User: What surface does this binder cover? It is a 91-residue minibinder against a cyclic nucleotide-binding domain-containing protein from an Acidimicrobiia bacterium.

Target: MPTGDLTHIDHPLLEGLSEEHMRMIAGCAWGDRFEEGEYLFREGEIADRAYLISAGRLALELDGGQRGVIRISTIGAKEVAGFSWIFPPHRWGENGRVVEPVEATVLDGEALRKLKSADHSFGYELLKRFAVVMVTRLQSTRLQLLDVYGDHS

Starting binder: MKIDIIAFARELEQALDFLLAIKEFFEDSEEIAEDLKERFFILKEQFKNLYKILIKASKDDDDVSDEDIESVRELRKNAYDLYEEIEKRKK

Predicted starting complex, target first:
């Protein structure tokens, strides 16, 4: 359940937000803990949450059809899971399975969508931060493994 | 920053994941059919082009087009299809 308490949210995604924007986030946020084997989300289900990871590890998996679930990557502390709530059709495009107990600040995606529509300054700041997270993840050393980078990145 | 760039980046990331998995299969095998190598090369070039679009849109504080979204979704699907084909042939 959202607590509304600004003093408990400490994650890189939220660094530098104004006090007003932090209060808006806090009104849509709660702390939670998840045990190994739990799914934070499953492909195809309604996406209504974001997870700001503080501890543990989450495996991002895709269904491989008749070959079962494919583990593709993992994410951990100080990282973000859950972007599908942002864009239509607001359904998860992958599974998020806990592989080491996760502590996270959970954001109510439906509430955030309403806030970003009602307050364009908040909406711009929020979407900018999520976009930066996604772009930064793509600029990681994983691109070097595919030999996509030029020498001047 | 707009919503479509986030969706685009997400699809591109999943395409990257499949392409890396395919590359790993190629590195673990002594014999790879030439048609599979050619398909992988084509997909890698498509990835590079779409990645440039993402970076340019990000730098310009802009969004991506509906056509860009369809292109990245097609790339992701084709990367998955190639991954699945390689898995099938290993048996």
């Amino acid at each position: 359940m959202p607590t509304g308490d600004l003093t408990h949210i400490d994650h890189p995604l939220l660094e530098g937000l104004s006090e007003e924007h932090m209060r808006m986030i806090a009104g849509c946020a709660w702390g939670d803990r998840f045990e190994e084997g739990e799914y934070l989300f499953r492909e195809g289900e309604i996406a209504d949450r974001a997870y700001l990871i503080s501890a543990g590890r989450l495996a991002l998996e895709l269904d491989g059809g008749q070959r079962g679930v494919i583990r593709i990557s993992t994410i951990g502390a100080k990282e973000v899971a859950g972007f599908s709530w942002i864009f239509p059709p607001h359904r998860w495009g992958e599974n998020g399975r806990v592989v080491e107990p996760v502590e996270a600040t959970v954001l109510d995606g439906e509430a955030l969508r309403k806030l970003k529509s009602a307050d364009h300054s908040f909406g711009y700041e929020l979407l900018k931060r999520f976009a930066v997270v996604m772009v930064t993840r793509l600029q990681s050393t994983r691109l070097q493994l595919l030999d996509v980078y030029g020498d001047h990145s | 920053m707009k919503i479509d760039i986030i969706a685009f980046a997400r699809e591109l990331e999943q395409a990257l994941d499949f392409l890396l998995a395919i590359k790993e299969f190629f590195e673990d095998s002594e014999e790879i059919a030439e048609d599979l190598k050619e398909r992988f090369f084509i997909l890698k070039e498509q990835f590079k082009n779409l990645y440039k679009i993402l970076i340019k849109a990000s730098k310009d504080d802009d969004d991506v087009s509906d056509e860009d979204i369809e292109s990245v979704r097609e790339l992701r699907k084709n990367a998955y299809d190639l991954y699945e084909e390689i898995e099938k042939r290993k048996k």

Advisor: It covers the target's helical stretch from Y124 to L145, a patch around F87, and strands bearing L62, I70 and I72, beside the R67 loop. All structures and outcomes here are computed, not measured.

User: In the first round, how does A9F/I55L fare?

Advisor: Far worse, by prediction. Binder A9 touches target M134 and I55 touches Q139, but the variant has no reliable pose. Phenylalanine may crowd the interface, though either mutation could be responsible.

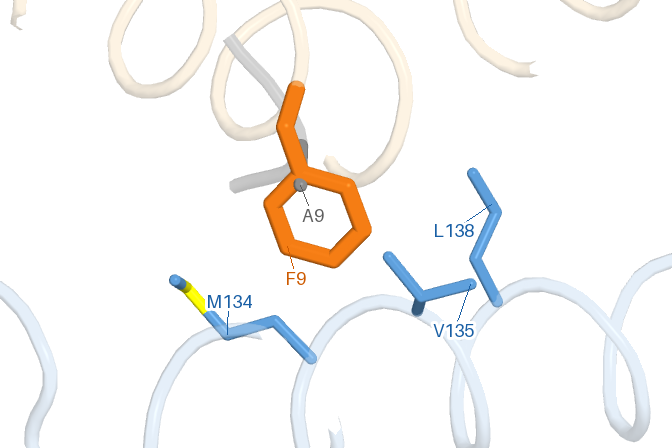
A9F near target M134, V135 and L138, with the old side chain gray, the new orange and target residues blue. Only one of the repeated predictions is pictured each time, with dashes for its possible hydrogen bonds; the text goes by what most predictions agree on, which may be fewer bonds.

User: True or false: F18M/Y51D/L54I costs binding.

Advisor: True, the model predicts a loss. Binder M18 keeps target L62 but loses I70 and I72. D51 trades contact with Q139 and L143 for a salt bridge to R142, while the binder's E13 loses its own. I54 still meets V135. Reduced aromatic packing may be the cost.

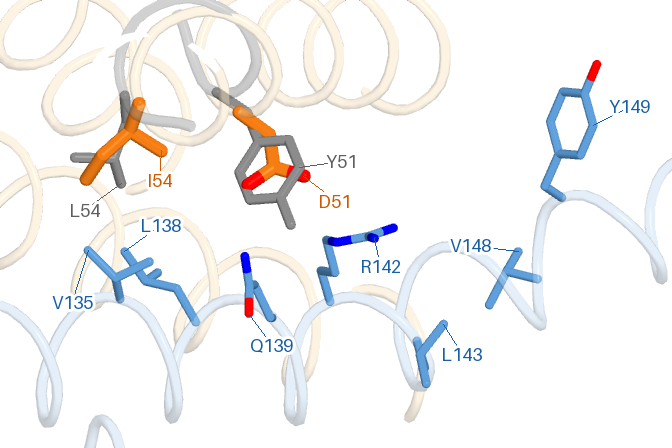
Y51D and L54I near target V135, Q139, R142 and L143.

User: Could I3W/L20I boost binding?

Advisor: Yes, a boost is predicted, and both carry forward. In the binder's opening loop, W3 leaves target I86 and F87 for Y124, L127, K128 and A131, a surface that plausibly suits a broad ring. I20 keeps R142 and L145 but loses L146. Neither mutation is tested alone.

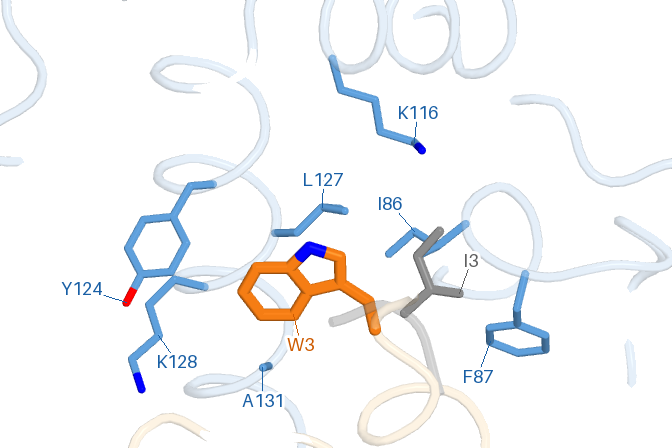
I3W near target F87, Y124, L127 and K128.

User: Is E24K a poorer binder than the best design so far?

Advisor: No, it is predicted to be equivalent, and is not kept. Binder E24 has no lasting contact, while lysine hydrogen-bonds to target R71's backbone. The pose shifts and some packing is exchanged, perhaps offsetting that bond.

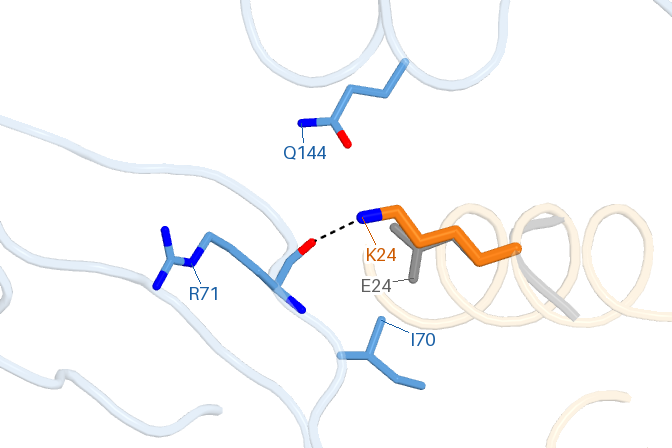
E24K near target I70, R71 and Q144, with the old binder laid onto the new pose.

User: Does L12R give the target a stronger partner?

Advisor: No, a much weaker one is predicted, with no dependable pose. L12, on the binder's first helix, rests against target L138. A long, charged side chain probably suits that hydrophobic spot poorly.

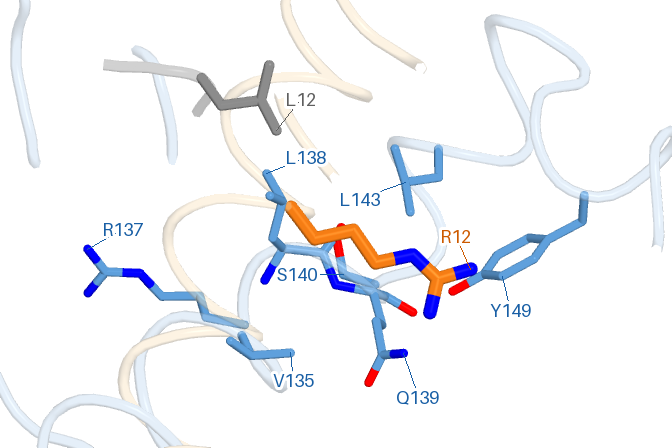
L12R near target V135, L138 and Q139, with the variant laid onto the earlier pose.

User: What does E13W/K44V do?

Advisor: It sharply weakens predicted binding, leaving the pose uncertain. Binder E13 pairs with target R137 and R142, and K44 lies against L146. Tryptophan cannot form those salt bridges, a plausible cause, although valine may contribute.

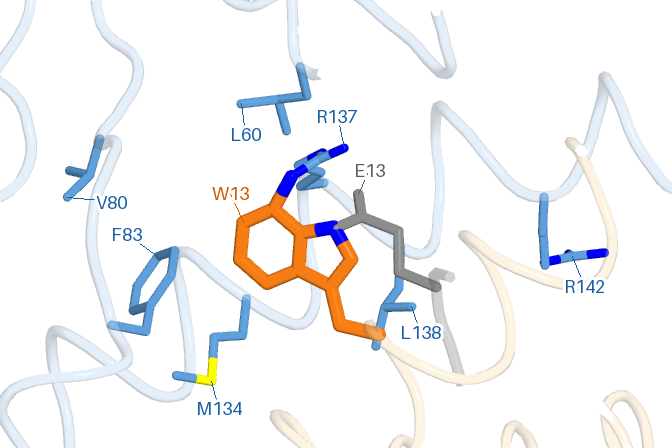
E13W near target R137, L138 and R142.

User: How does Y83D compare?

Advisor: It fares better in the prediction and is kept. On the binder's third helix, aspartate gives up tyrosine's contact with target I70 for a salt bridge to R67. Binder E84 also gains a hydrogen bond to Q66's backbone. This positively charged loop seems to welcome an acid.

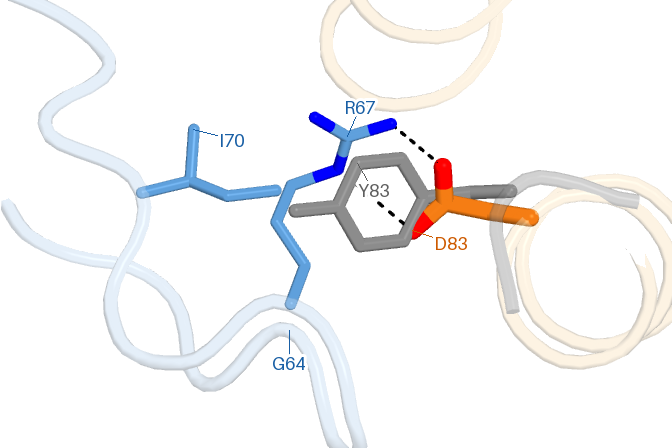
Y83D near target G64, R67 and I70.

User: Would K2L/A9V/D83Y cost binding?

Advisor: Yes, a large loss is predicted. Binder position 2 stays out of contact, V9 still meets target M134, and Y83 swaps the R67 salt bridge for I70. The pose shifts, and W3 loses Y124 and K128. No single mutation can be blamed.

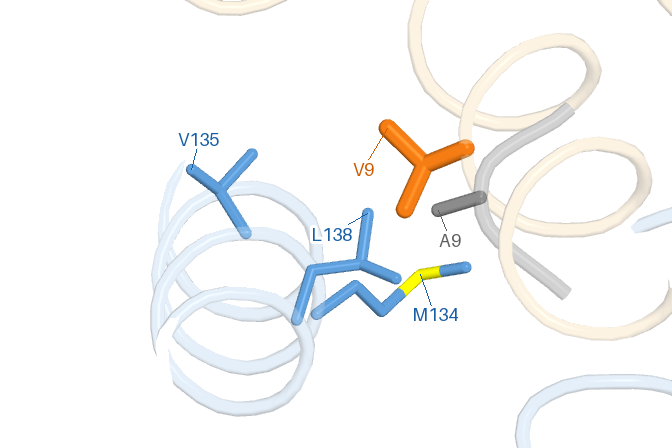
A9V near target M134, V135 and L138.

User: Could R10F improve binding?

Advisor: No, it reduces predicted binding. Binder R10 hydrogen-bonds to target S84 and lies against F87 and M134. Phenylalanine touches F83, S84 and F87 without that bond. The pose moves and W3 loses Y124 and K128, which may explain the drop.

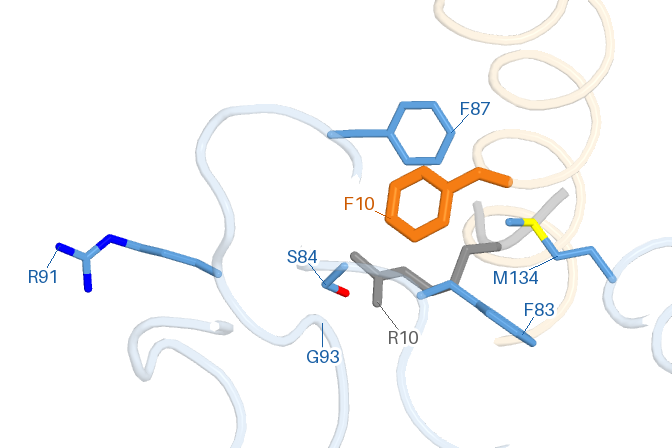
R10F near target F83, S84, F87 and M134.

User: Is K90L a poorer binder?

Advisor: Yes, far poorer by prediction. Neither side chain, near the binder's end, touches the target consistently. Contacts with target G64 and Q66 disappear elsewhere, but they hardly explain so large a drop.

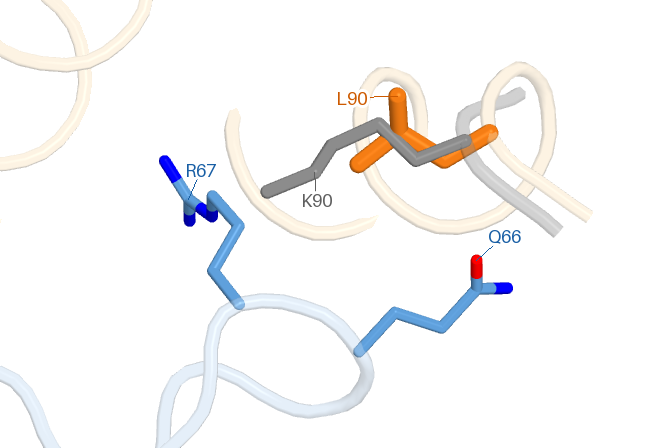
K90L near target Q66 and R67, with the old binder laid onto the new pose.

User: Does I6A/D83Y make a stronger partner?

Advisor: No, the model expects a far weaker one and finds no trustworthy pose. Binder I6 sits among target I86, F87, L127 and A131, where alanine would probably leave a gap. D83's salt bridge to R67 is also removed, so the effects are entangled.

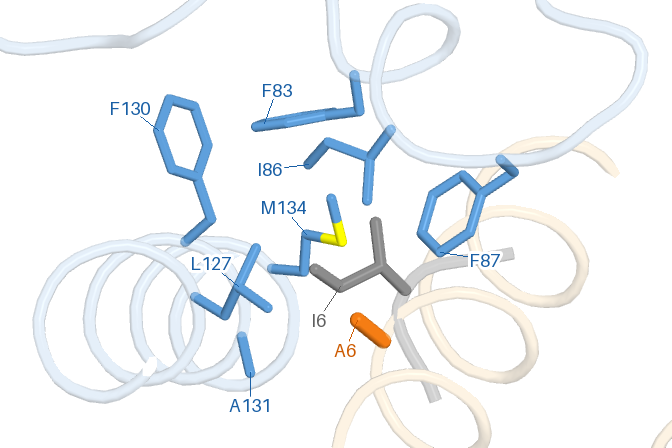
I6A near target I86, F87, L127 and A131.

User: What does D17A/D83Y/K91D do?

Advisor: It strengthens predicted binding, and all three carry forward. Binder A17 keeps target I72 but loses the R142 salt bridge. Y83 rests on G64 and I70, hydrogen-bonding to G64's backbone. Terminal D91 takes over the R67 salt bridge, where K91 had no steady contact. Binder R10 and Q14 also engage E94. Moving the acid may let ring packing and charge pairing coexist, though no mutation is isolated.

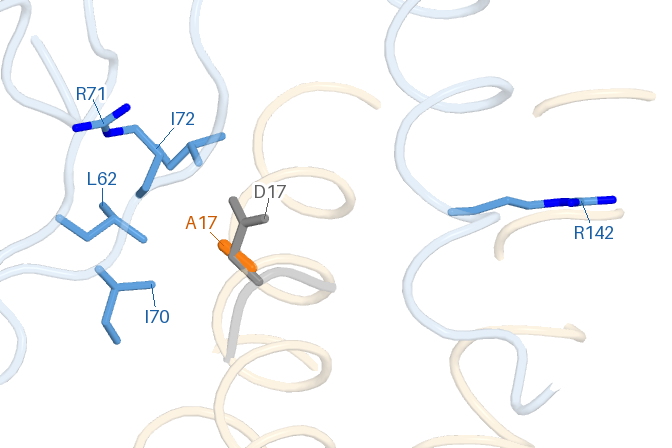
D17A near target L62, I72 and R142.

User: How does R10F fare on this background?

Advisor: About equally, by prediction, so R10 stays. Phenylalanine loses the bonds to target S84 and E94, but packs against F87, G93, E94 and M134. That may compensate here, so this mutation's cost seems to depend on its surroundings.

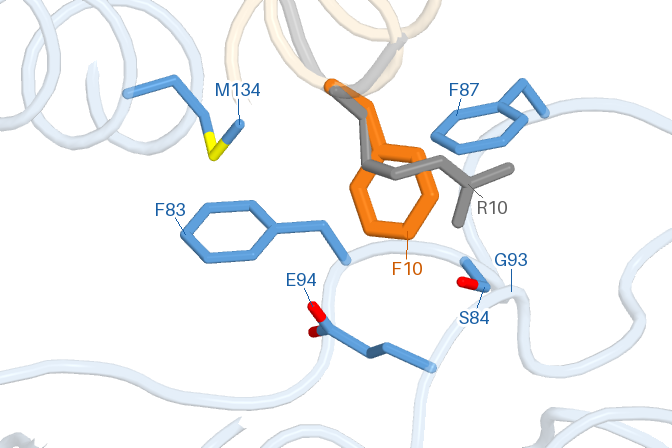
R10F near target S84, F87, E94 and M134.

User: True or false: K2L/E13N costs binding.

Advisor: True, the predicted loss is large. Binder L2 takes over target Y124, L127 and K128, while W3 moves to F87 and P88. N13 keeps L138 and hydrogen-bonds to R142, but loses I72 and the R137 salt bridge. Either disturbance could matter.

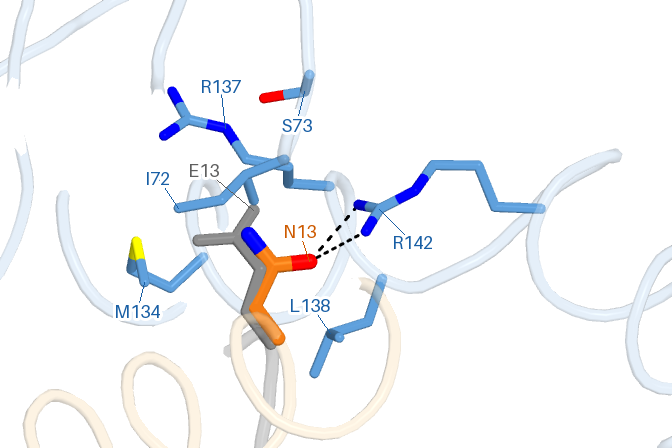
E13N near target I72, R137, L138 and R142.

User: Could L12Y boost binding?

Advisor: No, predicted binding falls. Tyrosine at binder position 12 touches target L138 just as leucine does, so the contacts offer no explanation. Like arginine, it may be too large or polar here.

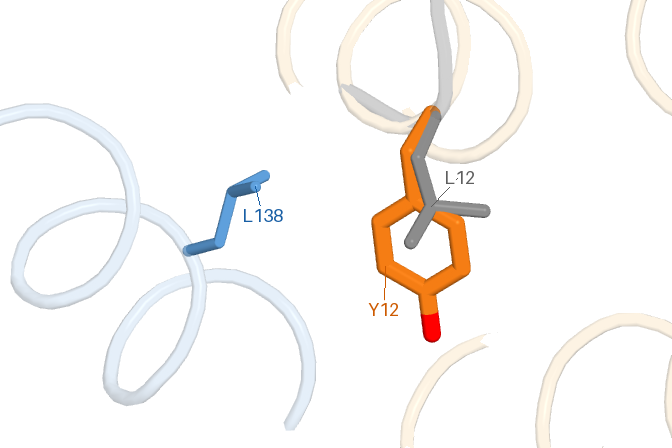
L12Y beside target L138.

User: Which design is best overall, and what does this target want?

Advisor: The best carries I3W/D17A/L20I/K91D, with Y83 restored. It has a confidently modelled interface and is predicted to bind far better than the start.

Final binder: MKWDIIAFARELEQALAFLIAIKEFFEDSEEIAEDLKERFFILKEQFKNLYKILIKASKDDDDVSDEDIESVRELRKNAYDLYEEIEKRKD

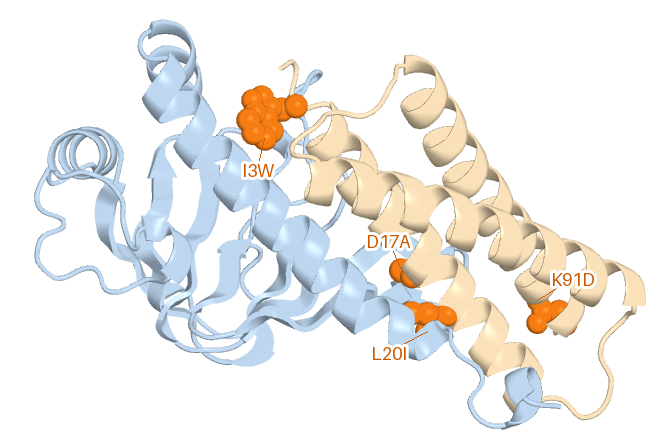
The final complex, with the target pale blue, the binder pale orange and side chains changed from the start as orange spheres.

The predictions favor hydrophobic packing along the binder's first helix and opening loop: W3 against target Y124, L127 and K128, I6 beside F87, and leucine at 12 against L138. They also favor small residues at binder 9 and 17, I20 against target L145, and aromatics at 18 and 51. Apart from L12, these preferences rest on combined mutations.

For charge, they favor binder E13 facing target R137 and an acid reaching R67, from position 83 or, in the best design, 91. Binder R10 bonds to target S84 and E94, and phenylalanine there at best breaks even.

The predictions argue against large polar residues at binder 12 and, less certainly, against shrinking I6, removing E13's charge or displacing W3. Even K90, which lacks steady target contact, is best not changed to leucine.